A phenylalanine on a loop is the most distinctive residue of this site, with a second aromatic loop and a stretch rich in glycine and basic residues completing the surface. The target was a DUF3617 domain-containing protein from Alphaproteobacteria, and the binder a 68-residue, three-helix miniprotein. However believable they look, the structures and binding effects here were all computed, not measured.

The target sequence: MLRPGLSIAVLVLALAGCGQASQPIRPGEWEISRSEGARNGPGKLRSSSTRCFRNPSREADPSRKIVLEMIGSDRCDAGKVRVSGGRISGALQCPEFYAFSAHEEPTRGRYSAESVEMTVDMPVFGHVLRQTMTARRVGDC

The starting binder: LNFFAANFDGGSPEANALRFLLDFVEEMIREIEESPEAETEEGREYLAELRDLREKTREALEAYFRAQ

Predicted starting complex, target first:
Amino acid sequence: MLRPGLSIAVLVLALAGCGQASQPIRPGEWEISRSEGARNGPGKLRSSSTRCFRNPSREADPSRKIVLEMIGSDRCDAGKVRVSGGRISGALQCPEFYAFSAHEEPTRGRYSAESVEMTVDMPVFGHVLRQTMTARRVGDC
Amino acid sequence: LNFFAANFDGGSPEANALRFLLDFVEEMIREIEESPEAETEEGREYLAELRDLREKTREALEAYFRAQ
């Protein structure tokens, strides 16, 4: 027992946490909550919904496909959004569309097999509108 | 939901996106004006940002319809 290593117990738990953070997203039924607000202000919950995400091709790691489906933006190129190792990073590349010039929407977050937490920053008319999304797996479809 | 992905039937995607943004910003202004946040320095700065965004969004909608 000797816990000279209680700091060791903390160390061991931290290592276990790191291992969990690298697991692919599990397909299934997910509850998704979205909040919106200024970059530095409090976000306000705008929606909560449940959606089924599937992996019919049985990819070993469907995480990127599922994250992009959660984002749901068909208008922007996601080629520079990276989803691996429990992390989301990069930016959506959005072409000129109506009153908005071509721009980037920085995208960042973390995921595990059963959770996703991420932000997308939208520059708009000299301001930044931040969308925050949290999602948790709630079951099978 | 990404509000740029939201769609109403029959509408122009450009006008719909600007209308959704305007509705969102107007709702945020109303909520903050009615909350204790309006009495803080941070809340007042945020309101100023939102009011500027509202004005620019209205101008973009007007320009869009003028060009149609």

That phenylalanine, the target's F125, initially lay against binder residues L18, L53, K56 and A60. Each variant was compared with the parent sequence, meaning the best design up to that point.

## Variant 1: E37R

The binder's loop residue E37 only grazed target P42. E37R had no appreciable effect on predicted binding and was set aside. Arginine grazed the same proline, suggesting that charge mattered little at this edge.

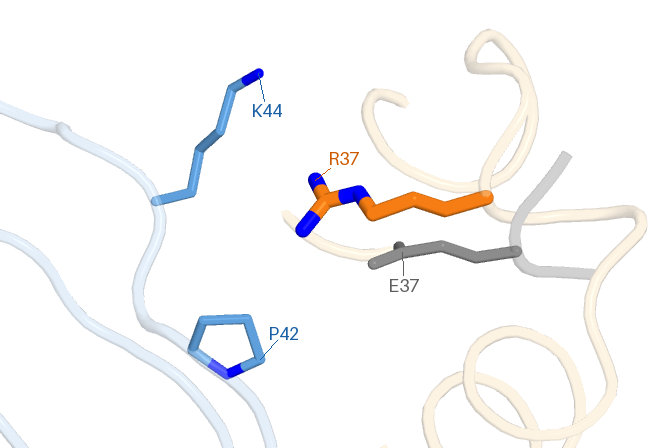
E37R near target P42 and K44, with the old side chain gray, the new one orange and target residues blue. In every panel, a dashed line is a polar contact in that particular model; some don't hold up in repeat predictions, and the text doesn't count them.

## Variant 2: F4Y+E31Q

Binder F4, in helix 1, packed against target F100 and M122, while E31, in helix 2, brushed K44. The computed verdict on F4Y+E31Q was neutral, so the parent stayed. Y4 met target R75, F97 and M122 and hydrogen-bonded to H103, and Q31 rested on K44. Binder E27 lost its salt bridge to target R46, perhaps cancelling any gain.

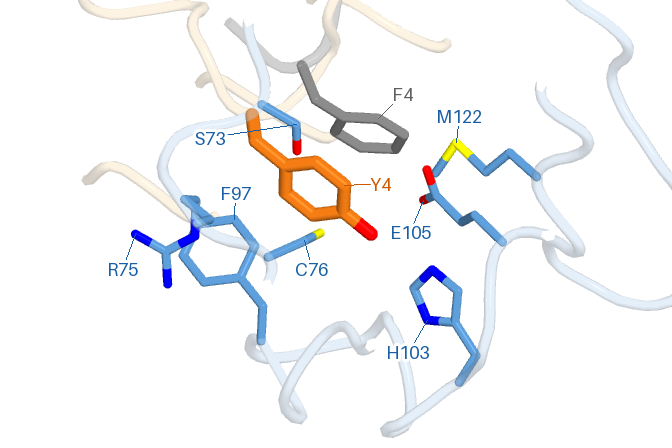
F4Y among target R75, F97, H103 and M122.

## Variant 3: L53N

In binder helix 3, L53 nestled against target V124, F125 and H127. With L53N, the binder was expected to bind far worse. No reliable pose emerged, probably because a polar amide was a poor substitute for leucine against this greasy patch.

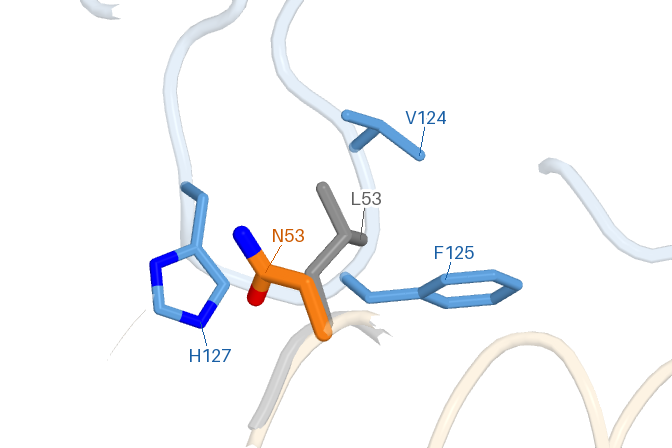
L53N overlaid on the parent's pose, with target V124, F125 and H127.

## Variant 4: F3S

Binder F3, in helix 1, made only glancing contact with target E36. The model suggested that F3S left affinity about where it was, and it was not kept. Serine found no lasting partner, but the ring had apparently contributed little in this pose.

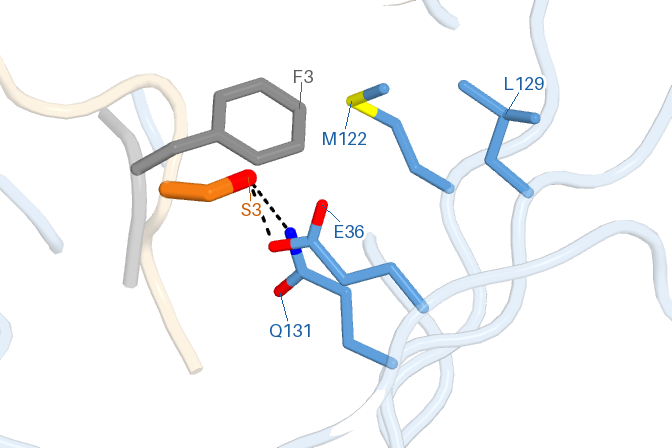
F3S near target E36, M122, L129 and Q131.

## Variant 5: E27W+D52N

Binder E27, in helix 2, formed a salt bridge with target R46, and D52, in helix 3, hydrogen-bonded to H127. With E27W+D52N, predicted engagement was severely impaired. The complex could not be placed with confidence. Losing either acid, or adding tryptophan's bulk, could have been responsible.

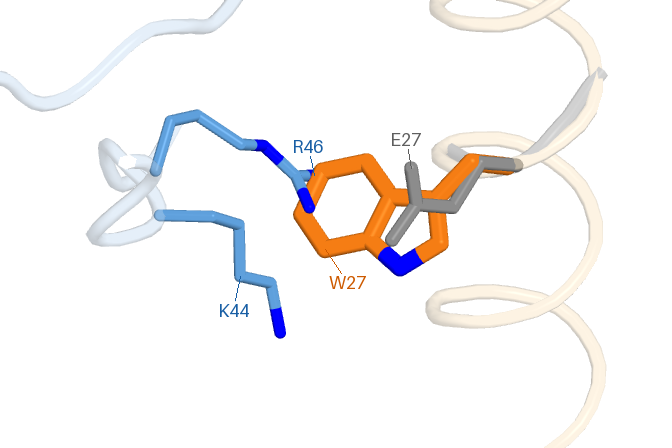
E27W overlaid on the parent's pose, with target K44 and R46.

## Variant 6: E49Y

Binder E49, in helix 3, leaned on target H127. E49Y greatly weakened predicted binding. No dependable pose remained; a rigid ring may have fitted badly where a flexible acid had lain.

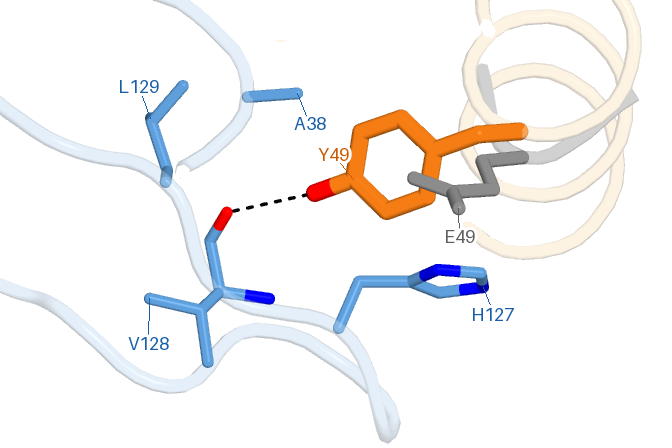
E49Y near target A38, H127 and L129.

## Variant 7: M28L+Y46E

Binder M28, in helix 2, skimmed target E36 and G37, while Y46, in helix 3, lay on A38 and hydrogen-bonded to its backbone. The computed verdict on M28L+Y46E was a gain, and this became the parent sequence. L28 settled against target E36 and G37. E46 kept the A38 bond, added one to the G43 backbone and touched G41. A carboxylate plausibly suited the exposed backbone of this glycine-rich loop, although either replacement might have supplied the gain.

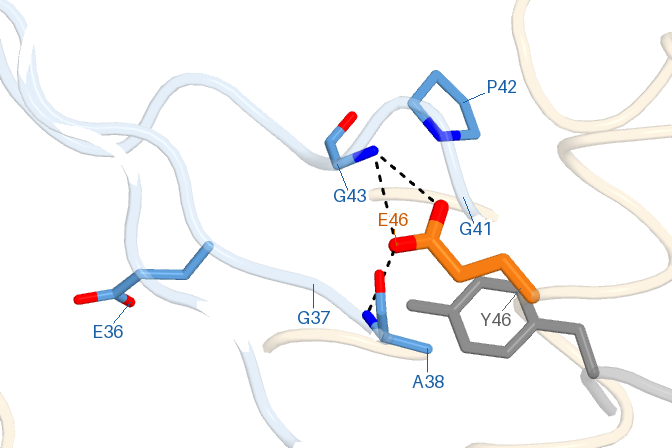
Y46E beside target A38, G41 and G43.

## Variant 8: D52S+K56T

Binder D52 hydrogen-bonded to target H127, and K56, a turn further along, lay across F125. Given D52S+K56T, the binder was predicted to bind much worse. The pose shifted, leaving S52 without a steady partner and T56 just reaching target A99. Both side chains may have been too short for the original contacts.

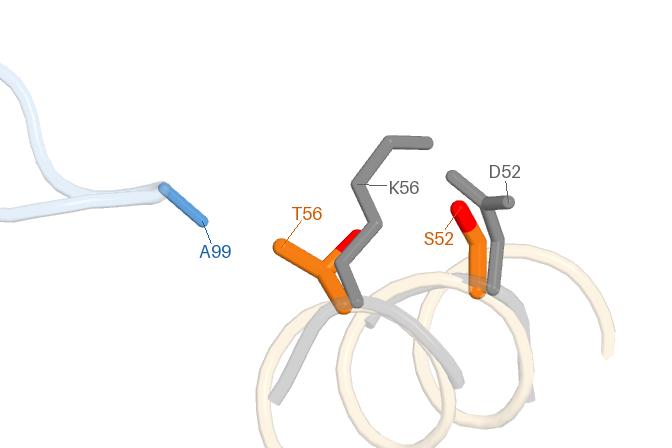
K56T and D52S near target A99, with the old binder overlaid on the new pose.

## Variant 9: F8N+E46L

Binder F8, in helix 1, rested on target E96 and F97, while E46 bonded to the A38 and G43 backbone. The model put affinity lower with F8N+E46L, and the parent stayed. N8 held no stable contact, and L46 kept only target G41. Lost aromatic packing and lost hydrogen bonds were both plausible causes.

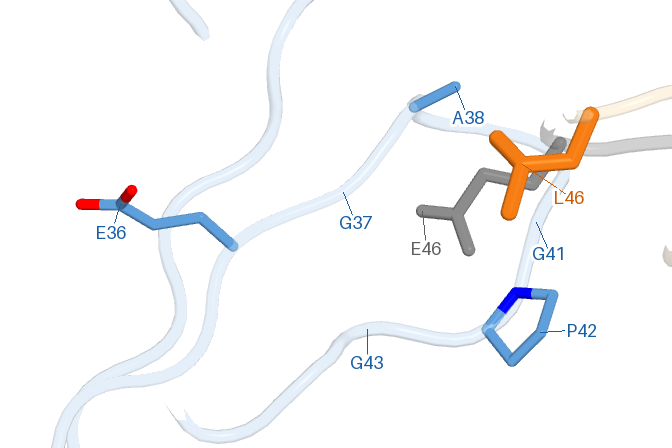
E46L beside target A38, G41 and G43.

## Variant 10: L1E+N2H

At the binder's N-terminus, L1 packed against target V120, and N2 brushed E36 and Q131. L1E+N2H was expected to impair engagement badly. No trustworthy pose was found. A charge beside valine may have been costly, though histidine's part was not separated.

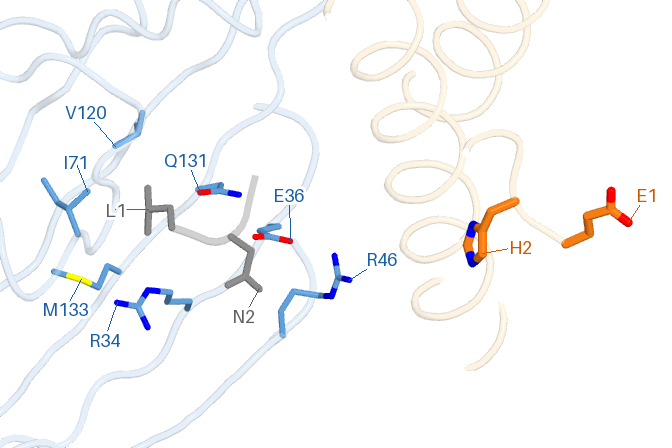
N2H and L1E overlaid on the parent's pose, with target E36, V120 and Q131.

## Variant 11: F3I+F24M

Binder F3 now touched target F97 and M122, while F24, in helix 2, covered E36 and L129. F3I+F24M made little difference to predicted binding and was dropped. I3 moved to target Q131, and M24 kept E36. Other hydrophobic side chains seemed an adequate substitute for these rings.

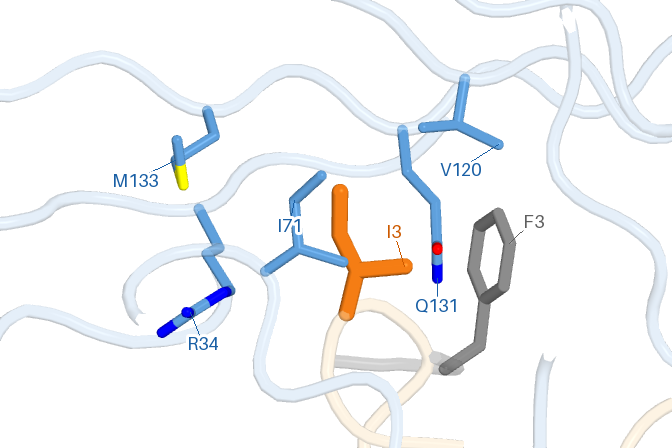
F3I near target V120 and Q131, with the old binder overlaid on the new pose.

## Variant 12: N2L+E31L

Binder N2 lightly touched target E36 and Q131, whereas E31 now lay against K44 and formed a salt bridge with R46. The computed verdict on N2L+E31L was a heavy loss. In an altered pose, L2 met target Q131 and L31 had no steady partner. Removing an acid from this basic patch was a likely contributor.

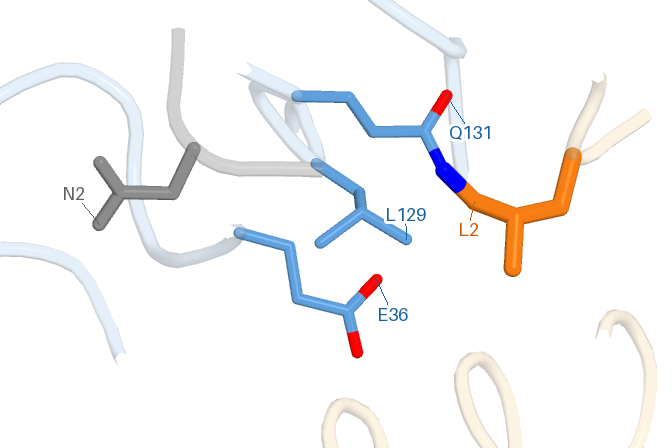
N2L near target E36, L129 and Q131, with the old binder overlaid on the new pose.

## Variant 13: F4Y+A17V

Binder F4 now contacted target C94, F97, V120 and Q131, with a backbone hydrogen bond to S73; A17, in helix 2, touched F100. With F4Y+A17V, the binder was predicted to bind better, and both were carried forward. Y4 lay against target R75 and F97, while V17 reached Y98 as well as F100. Binder P13 and E14 also met Y98, so the pair may have seated the binder more snugly on the aromatic loop.

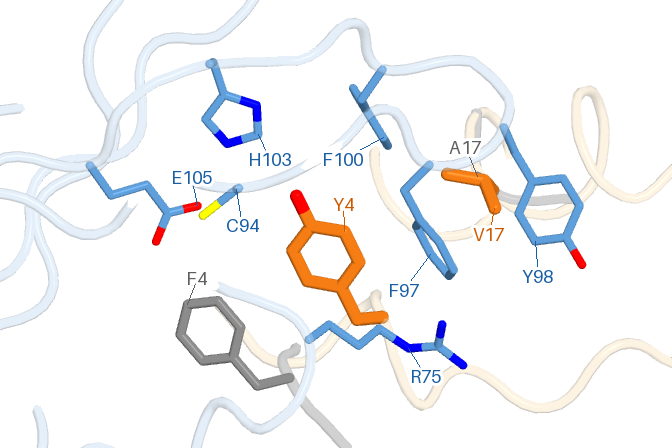
F4Y and A17V near target R75, F97, Y98 and F100, with the old binder overlaid on the new pose.

## Variant 14: N7A

Binder N7, in helix 1, had no consistent target contact. The model suggested that N7A raised affinity, and it joined the parent sequence. A7 tucked against target F97 and Y98, binder F8 gained F97, and binder E14 hydrogen-bonded to the A99 backbone. A small, helix-favoring side chain probably let the rings approach more closely.

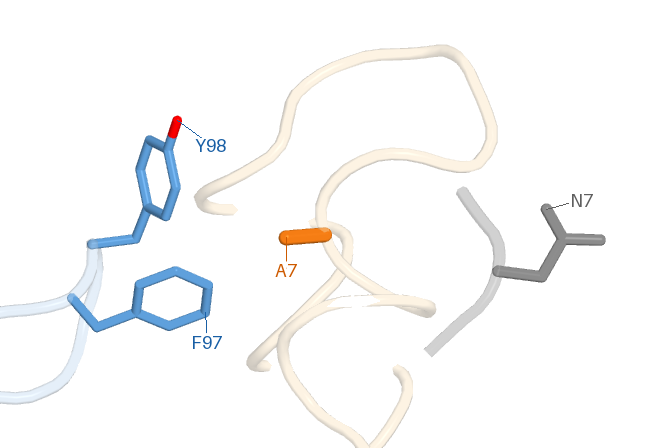
N7A beside target F97 and Y98, with the old binder overlaid on the new pose.

## Variant 15: P13W+F24Y

In binder helix 2, P13 sat against target Y98, and F24 against E36 and L129. With P13W+F24Y, predicted engagement was greatly impaired. The model gave no convincing pose. Tryptophan may have crowded the aromatic loop, or the new hydroxyl may have been poorly accommodated.

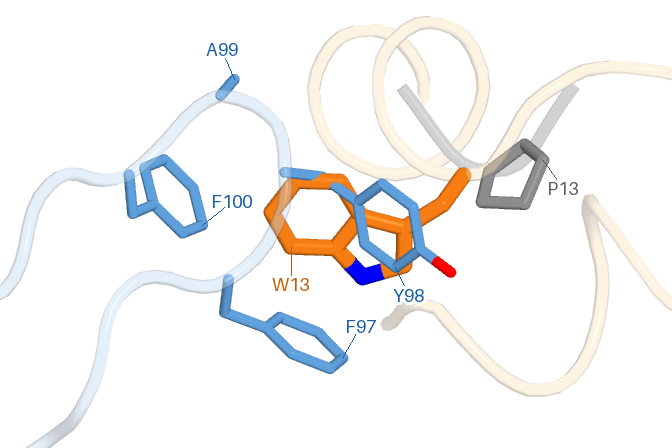
P13W overlaid on the parent's pose, with target F97, Y98, A99 and F100.

## Variant 16: A7T+A60Y

Binder A7 touched target F97 and Y98, and A60, in helix 3, touched F125. A7T+A60Y sharply weakened predicted binding. Y60 reached target A99 as well as F125, but T7 lost its contacts and binder E14 lost its bond to A99. Extra bulk at either position may have pushed the loop away.

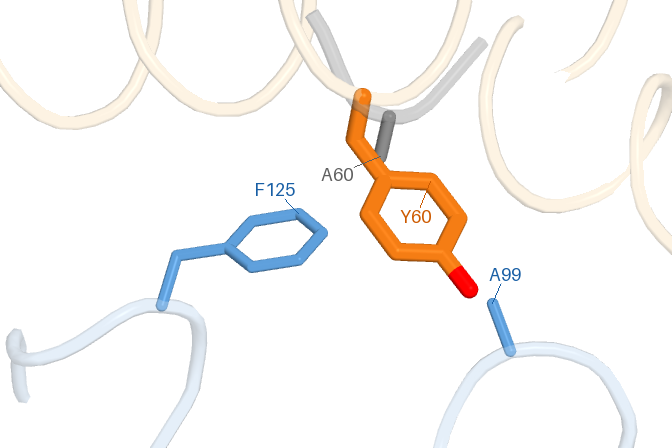
A60Y beside target A99 and F125.

## Variant 17: Y4F

Binder Y4 rested on target F97. For Y4F, the computed verdict was a large loss. F4 lay among target C76, C94, F97 and M122, while binder E14 lost both Y98 and its bond to A99. This single reversal suggested that the hydroxyl helped set the pose in this parent, though no hydrogen bond from it explained how.

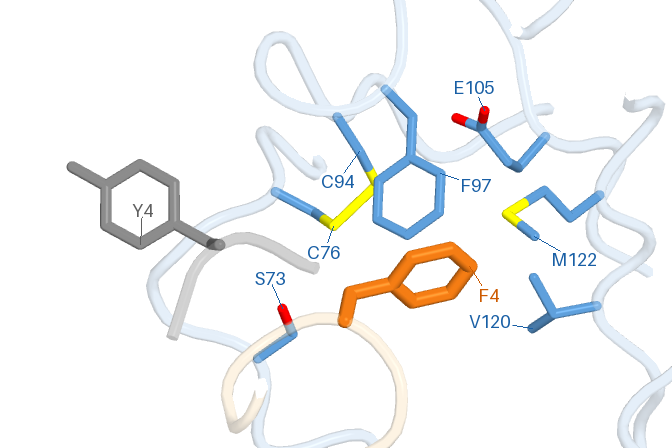
Y4F among target C76, C94, F97 and M122, with the old binder overlaid on the new pose.

## Variant 18: Y4H+D52E

Binder Y4 contacted target F97, and D52 hydrogen-bonded to H127. With Y4H+D52E, the binder was expected to bind far worse. H4 touched target R75 and F97. E52 still lay on H127 but without the bond, and binder E49 lost its bond to target N40. Glutamate may have been too long, though replacing tyrosine could also have mattered.

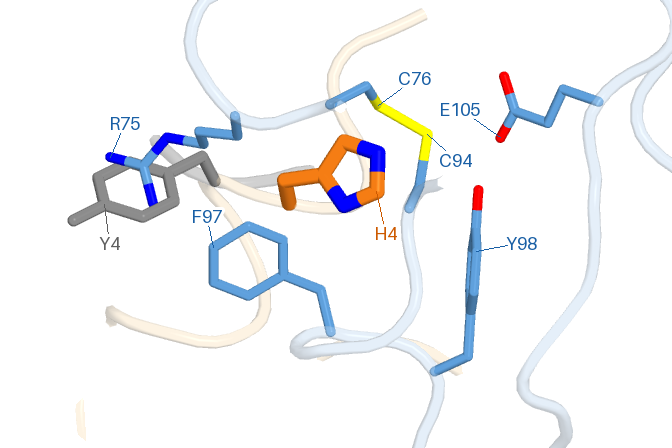
Y4H near target R75, F97 and Y98.

## Variant 19: Y4L+E31K

Binder Y4 packed against target F97, while E31 touched K44 and paired with R46. The model placed affinity far lower after Y4L+E31K. L4 shifted to target F100 and M122, binder A7 lost Y98, and K31 only skirted K44 and L45. Charge repulsion and the missing tyrosine could each have contributed.

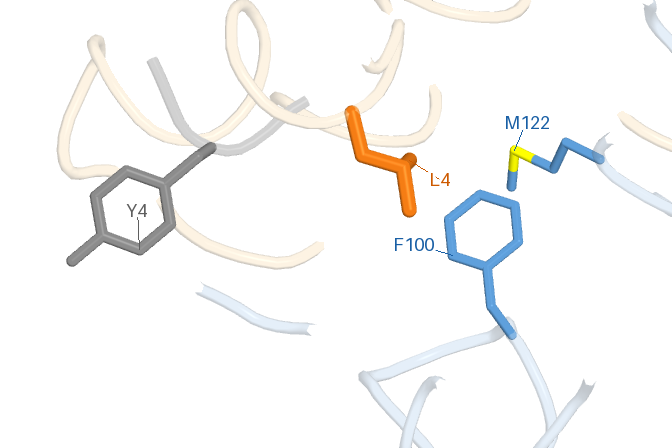
Y4L beside target F100 and M122, with the old binder overlaid on the new pose.

## What this target wants

The best design was variant 14, carrying F4Y+N7A+A17V+M28L+Y46E. It was predicted to bind far better than the start, with a confidently modelled interface.

Its sequence: LNFYAAAFDGGSPEANVLRFLLDFVEELIREIEESPEAETEEGREELAELRDLREKTREALEAYFRAQ

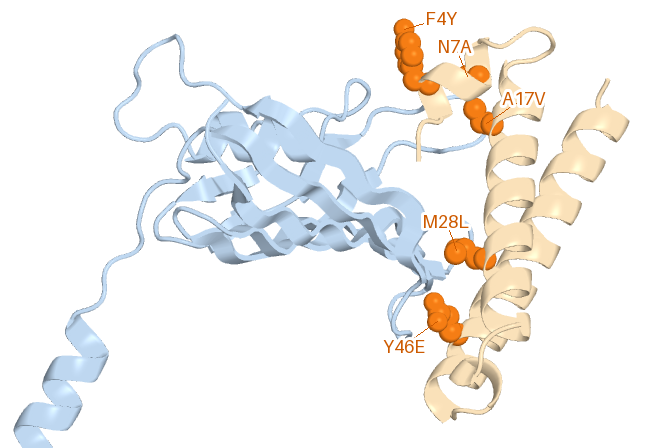
The final complex, with the target pale blue, the binder pale orange and side chains that differ from the start as orange spheres.

The predictions favored close, mostly nonpolar packing on both aromatic loops. Against target F97, Y98 and F100, that meant tyrosine at binder position 4 and alanine at 7, accompanied by F8, P13 and V17. Around target F125, it meant leucine at binder position 53, supported by L18, L21, K56 and A60.

Elsewhere the favored designs used acids: binder E27 and E31 facing target R46, E46 on the glycine-rich backbone, and E49 and D52 beside H127. Much of that evidence came from paired replacements, so individual credit remained uncertain. Binder positions 3 and 37 looked tolerant when tested.

The clearest things to avoid, by these predictions, were asparagine at binder position 53, tyrosine at 49 and, in the best design, phenylalanine at 4. Paired changes also argued against bulk at 13 or 60, a leucine or lysine at 31, and any departure from aspartate at 52.